Scientist: How does a small helical binder hold a site that is mostly greasy helix, with charged side chains around its edges? The target is an IS4 family transposase from Leptospira.

Target sequence: MVQSLSEDEGVKISTGTILDATIIEVPKQRNTKEENTQVKKGEIPSEWEKDPSKLSQKDTEARWTKKGNKSYYGYKNHISVDSISKFIHEYHVTSANVYDGVASIELLKNRKTLYADSAYRNCDTFMKKMKDKSMIEKICFKGYKNRPLTEKEKKINTRVSRVRSRVEHVFGNMKSYSGKIIMTIGIERAKFQIGLINLVFNFRRFAFLQS

Starting binder, 64 residues: MKKKNKKLYRLMDGYAQFVLWKVYPEVYKKYGDDEEEFEKQSNLVLEILAEDFEEFVRRRRKRR

Backbone model:
């Protein structure tokens, strides 16, 4: 795991952390509608069970999700990033259909300040655990047509977004060496490849900070 | 990025390429037929690589 990079003996003040996730696209599967229905239920189509070679090339764990008007198939890389150094402290891999707040509960560690986008406010369990850990909340507010952002909320969002924008560079850097689509089958292979991608980011980040 | 330390950056980028494109295929080749063993071995590899990186960082800090 990459979670121990900020070890400082005798220092008790933790830095702030940024939580975010990116979709990891994988090759789409050419399945019948019935096969897809079975896979979503956690079942293996009987024709695949009879043919180990075919089954080994089927991804039964990747899922579809929507972001805006587009659909994506694959997994998510949920990361906890140091707000100053940009090192990845922790990560969690899920299928793409898992909501960011739910998946990121495992990333709530002993950090003082938490930065995140407004979507994380929609998970009550996440918000409760953050409060139970007495973390300082730096989560953006979302405005709506019938309840636009107040001026105070706009100012908060601007300050929080300045820090959060650092994670965009983290994901962008990763894609420069991992590619847009990751050639993997199943969640265990995805976990390994994503873990390596995250570790590689920290290697490259350390080299950059040494320059 | 400053123009100095291009040698260190190139070395770290080369190591990163090795990790991504050599380590994954070797672990998969050895253990890919056994999903439970693949999970165990991939986690061990990630832990070893992470510990090596943390030790490398600690050694660089002590030089200062």
């Amino acid at each position: 795991m990459v979670q121990s990079l900020s070890e400082d003996e005798g220092v008790k003040i933790s830095t702030g952390t940024i939580l975010d996730a990116t979709i990891i696209e994988v090759p789409k599967q050419r399945n019948t509608k019935e096969e897809n229905t079975q896979v979503k239920k956690g079942e293996i189509p009987s024709e695949w069970e009879k043919d180990p070679s075919k089954l080994s090339q089927k991804d039964t764990e990747a899922r579809w999700t929507k972001k805006g008007n587009k659909s994506y198939y694959g997994y998510k890389n949920h990361i906890s990033v140091d707000s100053i150094s940009k090192f990845i402290h922790e990560y969690h891999v899920t299928s793409a259909n898992v909501y960011d707040g739910v998946a990121s509960i495992e990333l709530l560690k002993n950090r003082k300040t938490l930065y995140a986008d407004s979507a994380y406010r929609n998970c009550d369990t996440f918000m409760k655990k953050m409060k139970d850990k007495s973390m300082i909340e730096k989560i953006c507010f979302k405005g709506y047509k019938n309840r636009p952002l107040t001026e105070k909320e706009k100012k908060i969002n601007t300050r929080v977004s300045r820090v959060r924008s650092r994670v965009e560079h983290v994901f962008g850097n990763m894609k420069s060496y991992s590619g847009k689509i990751i050639m993997t089958i199943g969640i265990e292979r995805a976990k390994f490849q994503i873990g390596l991608i995250n570790l590689v980011f920290n290697f490259r980040r350390f080299a950059f900070l040494q320059s | 990025m400053k123009k100095k330390n291009k040698k260190l950056y190139r070395l770290m980028d080369g190591y990163a390429q090795f990790v991504l494109w050599k380590v994954y295929p070797e672990v998969y080749k050895k253990y890919g037929d056994d999903e439970e063993e693949f999970e165990k071995q991939s986690n061990l590899v990630l832990e070893i690589l992470a510990e090596d990186f943390e030790e490398f960082v600690r050694r660089r800090r002590k030089r200062r």

Colleague: It has to cover the exposed hydrocarbon without stranding polar groups away from water. This binder lays two helices across the site. All structures and changes in binding here are computed, not measured.

Scientist: In the first trial, what happens to affinity when A16E/F38L/F56M enters the binder?

Colleague: Predicted affinity falls sharply, and no reliable pose emerges. Originally, A16 in helix 1 sits against target V200, while in helix 2, F38 rests on target E188, R189 and F192, and F56 on target F206. Burying a charge or losing either ring could be responsible.

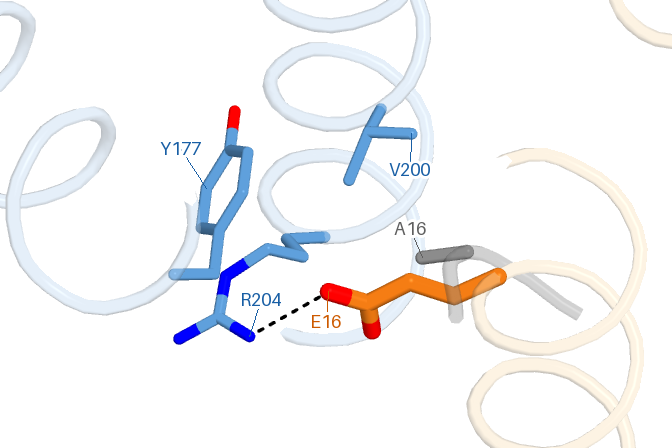
A16E beside target Y177, V200 and R204, with the old side chain gray, the new one orange and target residues blue. Dashes in these pictures mark polar contacts in a single prediction; the description keeps to bonds found in a majority of the models.

Scientist: What's the likely effect of E35T?

Colleague: Likely no real change. Threonine at this helix 2 position keeps the contact with target E188 and removes a negative charge near target E61. That repulsion apparently matters little. The starting design remains the incumbent, our best so far.

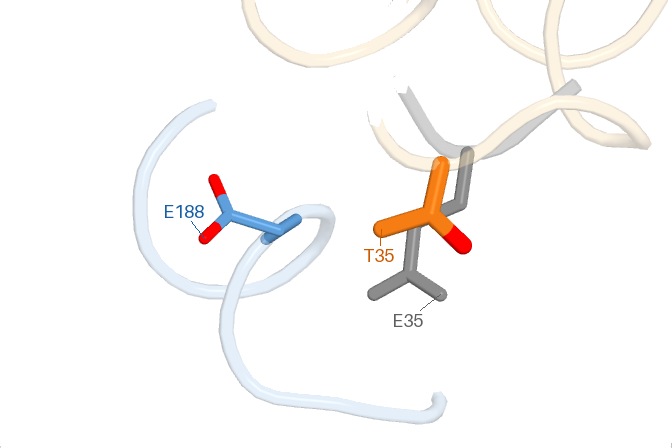
E35T beside target E188.

Scientist: Any binding penalty from F38N?

Colleague: Yes, a large predicted penalty, with no trustworthy pose. Small, polar asparagine probably cannot replace a ring covering target F192 and the hydrocarbon stems of E188 and R189.

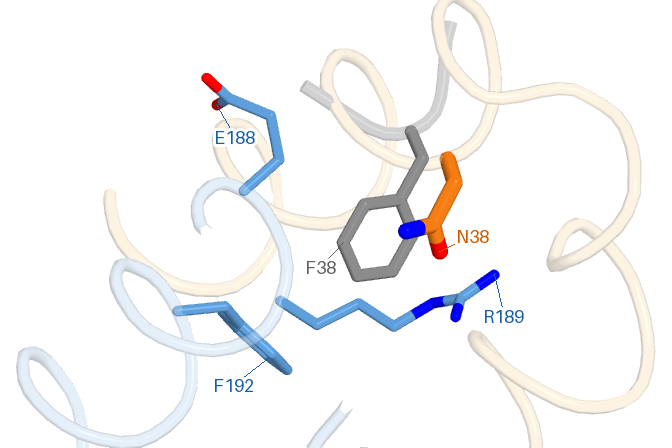
F38N with target E188, R189 and F192.

Scientist: How does affinity respond to Y15L/S42L/R60I?

Colleague: It drops steeply in the prediction, again without a dependable pose. In the incumbent, Y15 touches target F203, S42 meets target F192, and R60 lies on target F206 while hydrogen bonding to Q210. Leucine may crowd the space serine occupies, but the mutations cannot be separated.

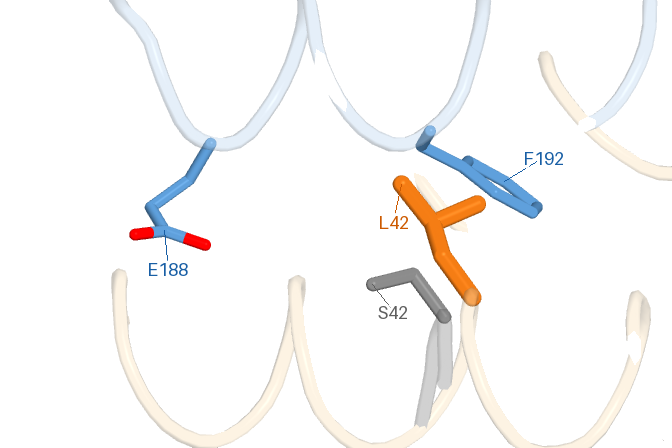
S42L near target E188 and F192, with the variant laid onto the earlier design's pose.

Scientist: What should we expect from Y9H?

Colleague: Likely a gain in binding. In helix 1, tyrosine hydrogen bonds to target R204. Histidine instead settles against target A207 and hydrogen bonds to S211, so the smaller polar ring seems better matched to this end of the target helix. This becomes the incumbent.

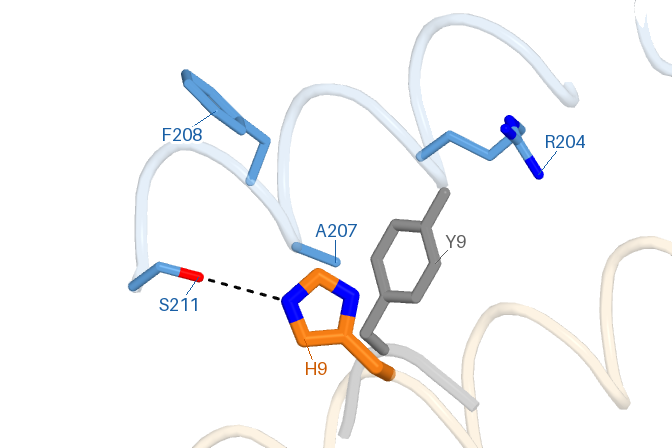
Y9H among target R204, A207, F208 and S211.

Scientist: Does N5G/V19A carry a penalty?

Colleague: Yes, binding is predicted to weaken. Both mutations trim helix 1. Position 5 now only grazes target S211, and position 19, which nestled against target L196 and V200, scarcely reaches L196. Lost packing is a plausible cause, and glycine may also loosen the helix.

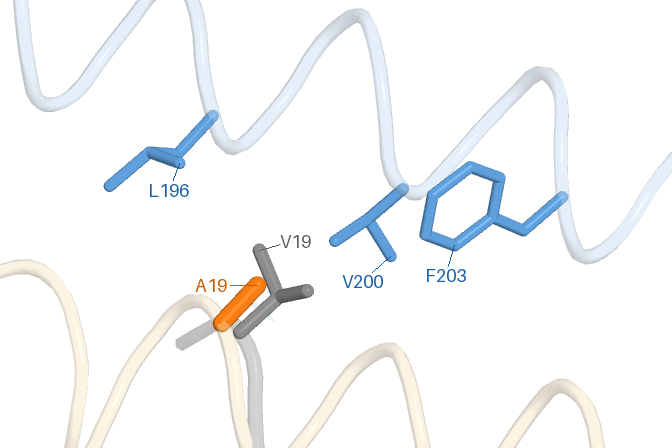
V19A with target L196, V200 and F203.

Scientist: What happens to affinity with L46I/V57M?

Colleague: Predicted affinity rises, and both mutations carry forward. In helix 2, isoleucine meets target F192, G195 and L196 just as leucine does. Methionine keeps target F206 and exchanges G10 for V2 and F87, while binder E54 also reaches V2. The longer, flexible side chain is a tempting explanation, though it isn't tested alone.

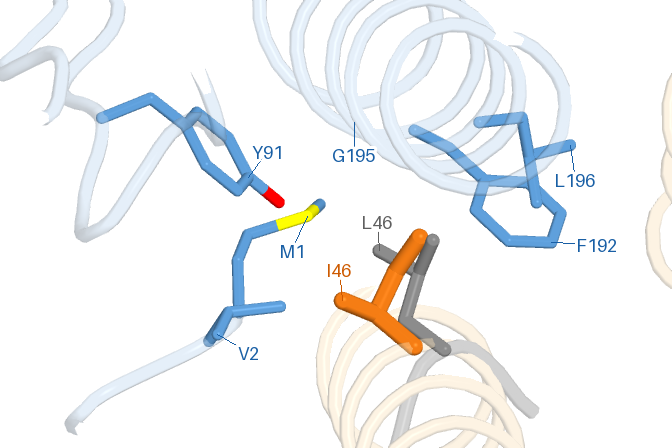
L46I with target F192, G195, L196 and their neighbours.

Scientist: What's the likely effect of L8A?

Colleague: Likely a large loss. Leucine in helix 1 fits against target F206, A207 and Q210, whereas alanine just brushes A207. Binder H9 also loses target A207 and S211, suggesting that the leucine seats this whole end of the helix.

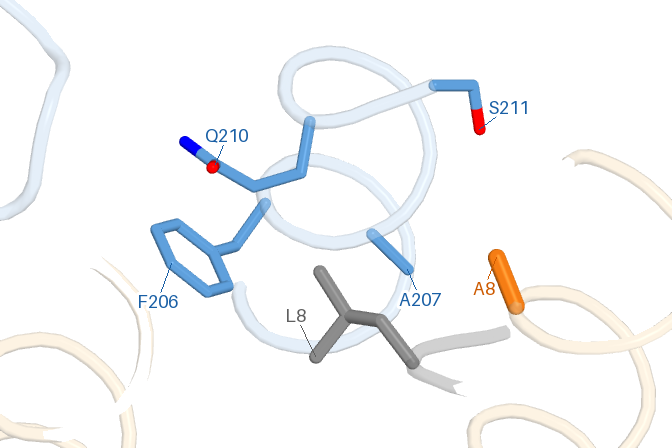
L8A with target F206, A207, Q210 and S211.

Scientist: Any penalty from R60W?

Colleague: None; it's a predicted bonus, and the new incumbent. Both side chains lie on target F206 near the end of helix 2. The partner is unchanged, but a broad indole plausibly covers that ring better than flexible arginine does.

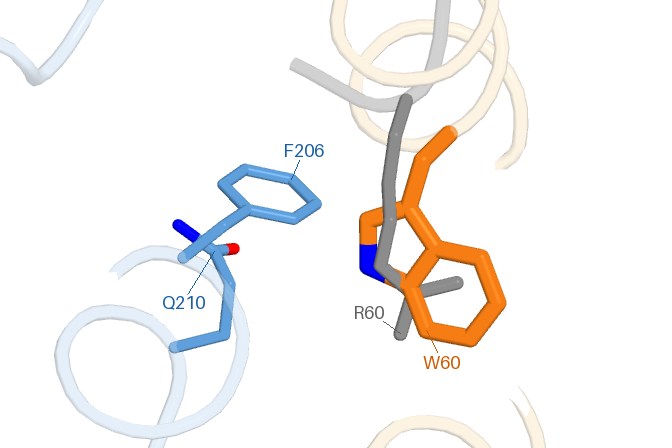
R60W beside target F206 and Q210.

Scientist: Where does affinity go with N5L/H9M/F38Q?

Colleague: Far down in the prediction, with no credible pose. The new side chains cannot reproduce the hydrogen bonds from N5 to the backbone of target Q210, or from H9 to target S211 and the backbone of A207. The ring at 38 also goes, and given F38N, that alone might suffice.

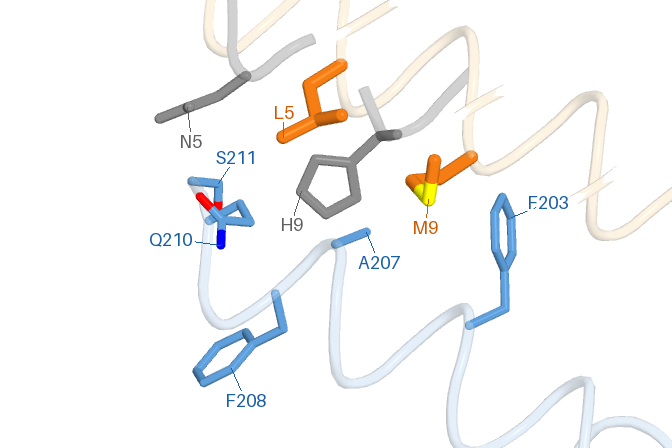
H9M and N5L near target A207, Q210 and S211.

Scientist: What is Y15F/A16S/I46L likely to do?

Colleague: Likely very little, so the incumbent stays. The positions keep their target partners: F203 for 15, V200 for 16, and F192, G195 and L196 for 46. Unless effects cancel, the tyrosine hydroxyl is dispensable, small serine fits, and either leucine isomer serves.

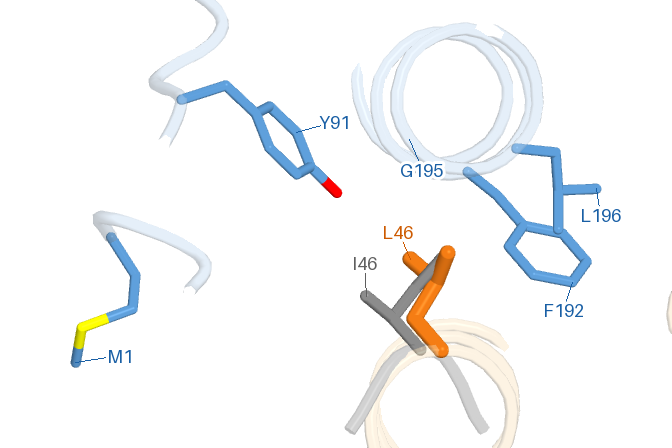
I46L with target F192, G195, L196 and their neighbours.

Scientist: Is there a cost to L8Y?

Colleague: Yes, a heavy predicted one. Tyrosine retains target A207 and Q210 but loses F206, and a salt bridge from binder D13 to target R204 doesn't compensate. Since alanine also fares badly, this spot seems to need leucine's size and shape.

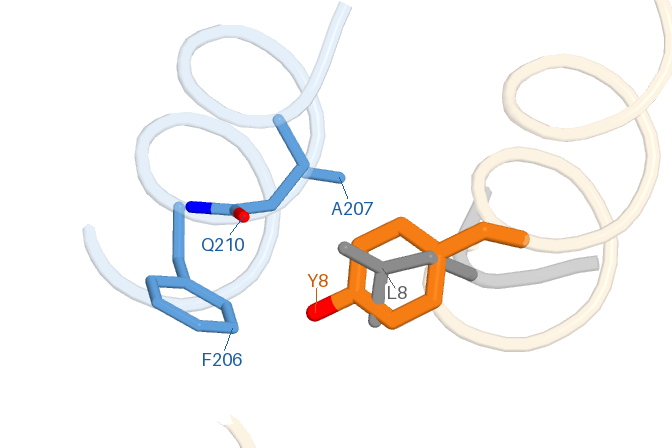
L8Y with target F206, A207 and Q210.

Scientist: What happens to affinity with L20Y/V23F?

Colleague: Predicted affinity plunges. In helix 1, position 20 keeps target I197 but gives up V200 for S178 and L196. Position 23 leaves target L196 and only skims F192. The rings may be too bulky to lie snugly here, though neither can be blamed individually.

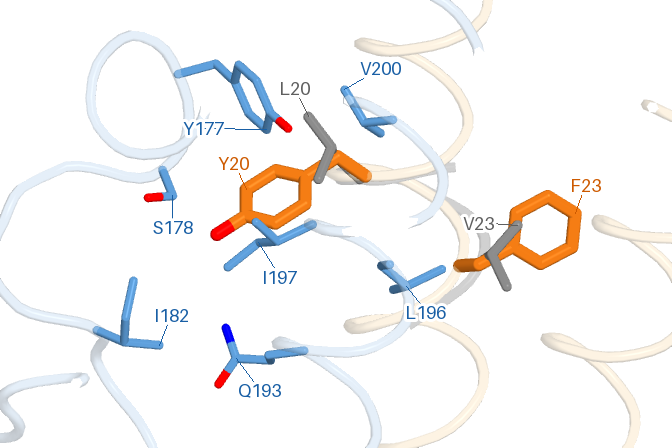
L20Y and V23F near target S178, L196, I197 and V200.

Scientist: And the likely effect of Y15Q/Y28E/R61L?

Colleague: Likely a gain, and this takes over as incumbent. Q15 still touches target F203. At the end of helix 1, E28 replaces tyrosine's hydrogen bond to target R189 with a salt bridge, and binder E35 and the G32 backbone also engage that arginine. In helix 2, L61 keeps target D8 and adds V11 and F206. Both charge pairing and added hydrophobic cover could contribute.

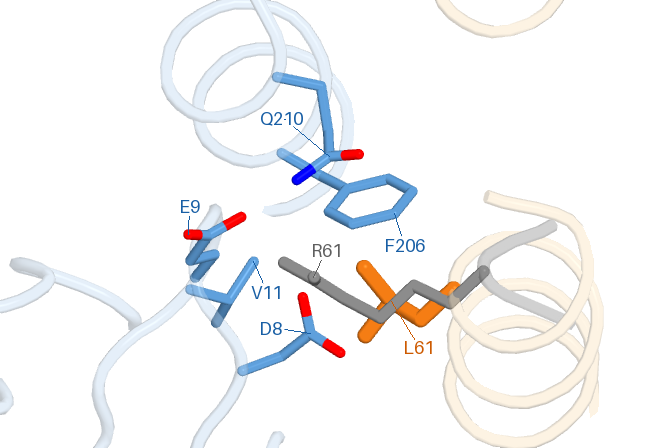
R61L with target D8, V11, F206 and their neighbours.

Scientist: Any penalty from E54Q?

Colleague: None predicted, and no bonus either. This helix 2 position lets go of target V2 and shifts its backbone hydrogen bond from target Q3 to S4. The charge seems unnecessary, and the incumbent keeps E54.

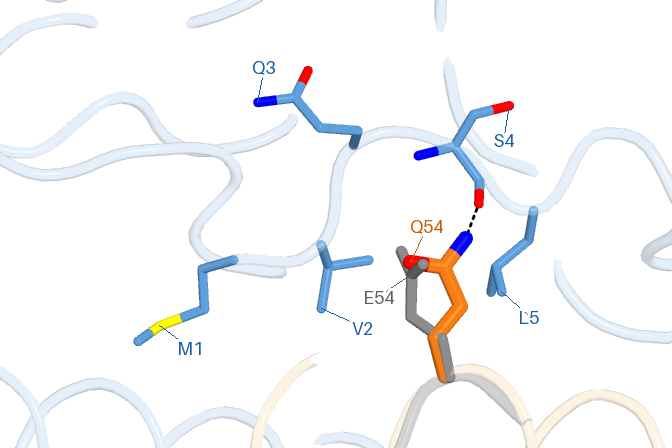
E54Q beside target residues M1 through L5.

Scientist: How does affinity respond to L49W/M57F?

Colleague: It falls in the prediction. In helix 2, W49 adds target F203 to L199, and F57 keeps methionine's target partners, V2, L5, F87 and F206. However, binder F53 loses target V2 and F206, and binder N5 loses target S211. The rigid rings may displace their neighbours.

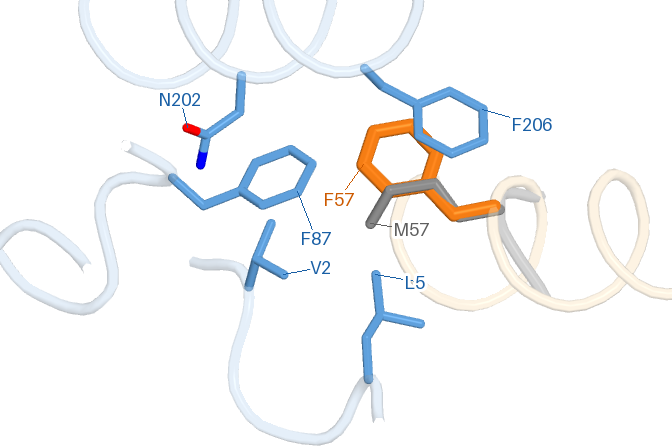
M57F with target V2, L5, F87, N202 and F206.

Scientist: Which design comes out best overall?

Colleague: The one carrying Y9H/Y15Q/Y28E/L46I/V57M/R60W/R61L. Its modelled interface is confident, and it is predicted to bind far better than the start.

Final binder: MKKKNKKLHRLMDGQAQFVLWKVYPEVEKKYGDDEEEFEKQSNLVIEILAEDFEEFMRRWLKRR

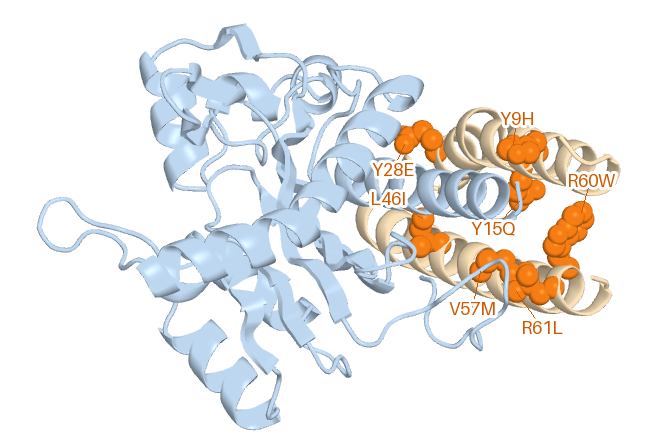
The final complex, with the target pale blue, the binder pale orange and side chains that differ from the start as orange spheres.

Scientist: So what does this target want from a binder?

Colleague: The predictions favor hydrophobic cover shaped to each spot. That means binder F38 against target F192, leucine at 8 beside target F206 and A207, and tryptophan at 60 over F206. With less certainty, because they change in groups, they favor methionine at 57, leucine at 61, and moderate aliphatic side chains at 19, 20, 23, 46 and 49. At the edges, they favor histidine at 9 near target S211 and, tentatively, glutamate at 28 facing target R189.

They argue against shrinking or enlarging L8 and against a small polar residue at 38. Extra rings at 20, 23, 49 and 57 are suspect too, while removing the charge at 35 or 54 offers no predicted benefit.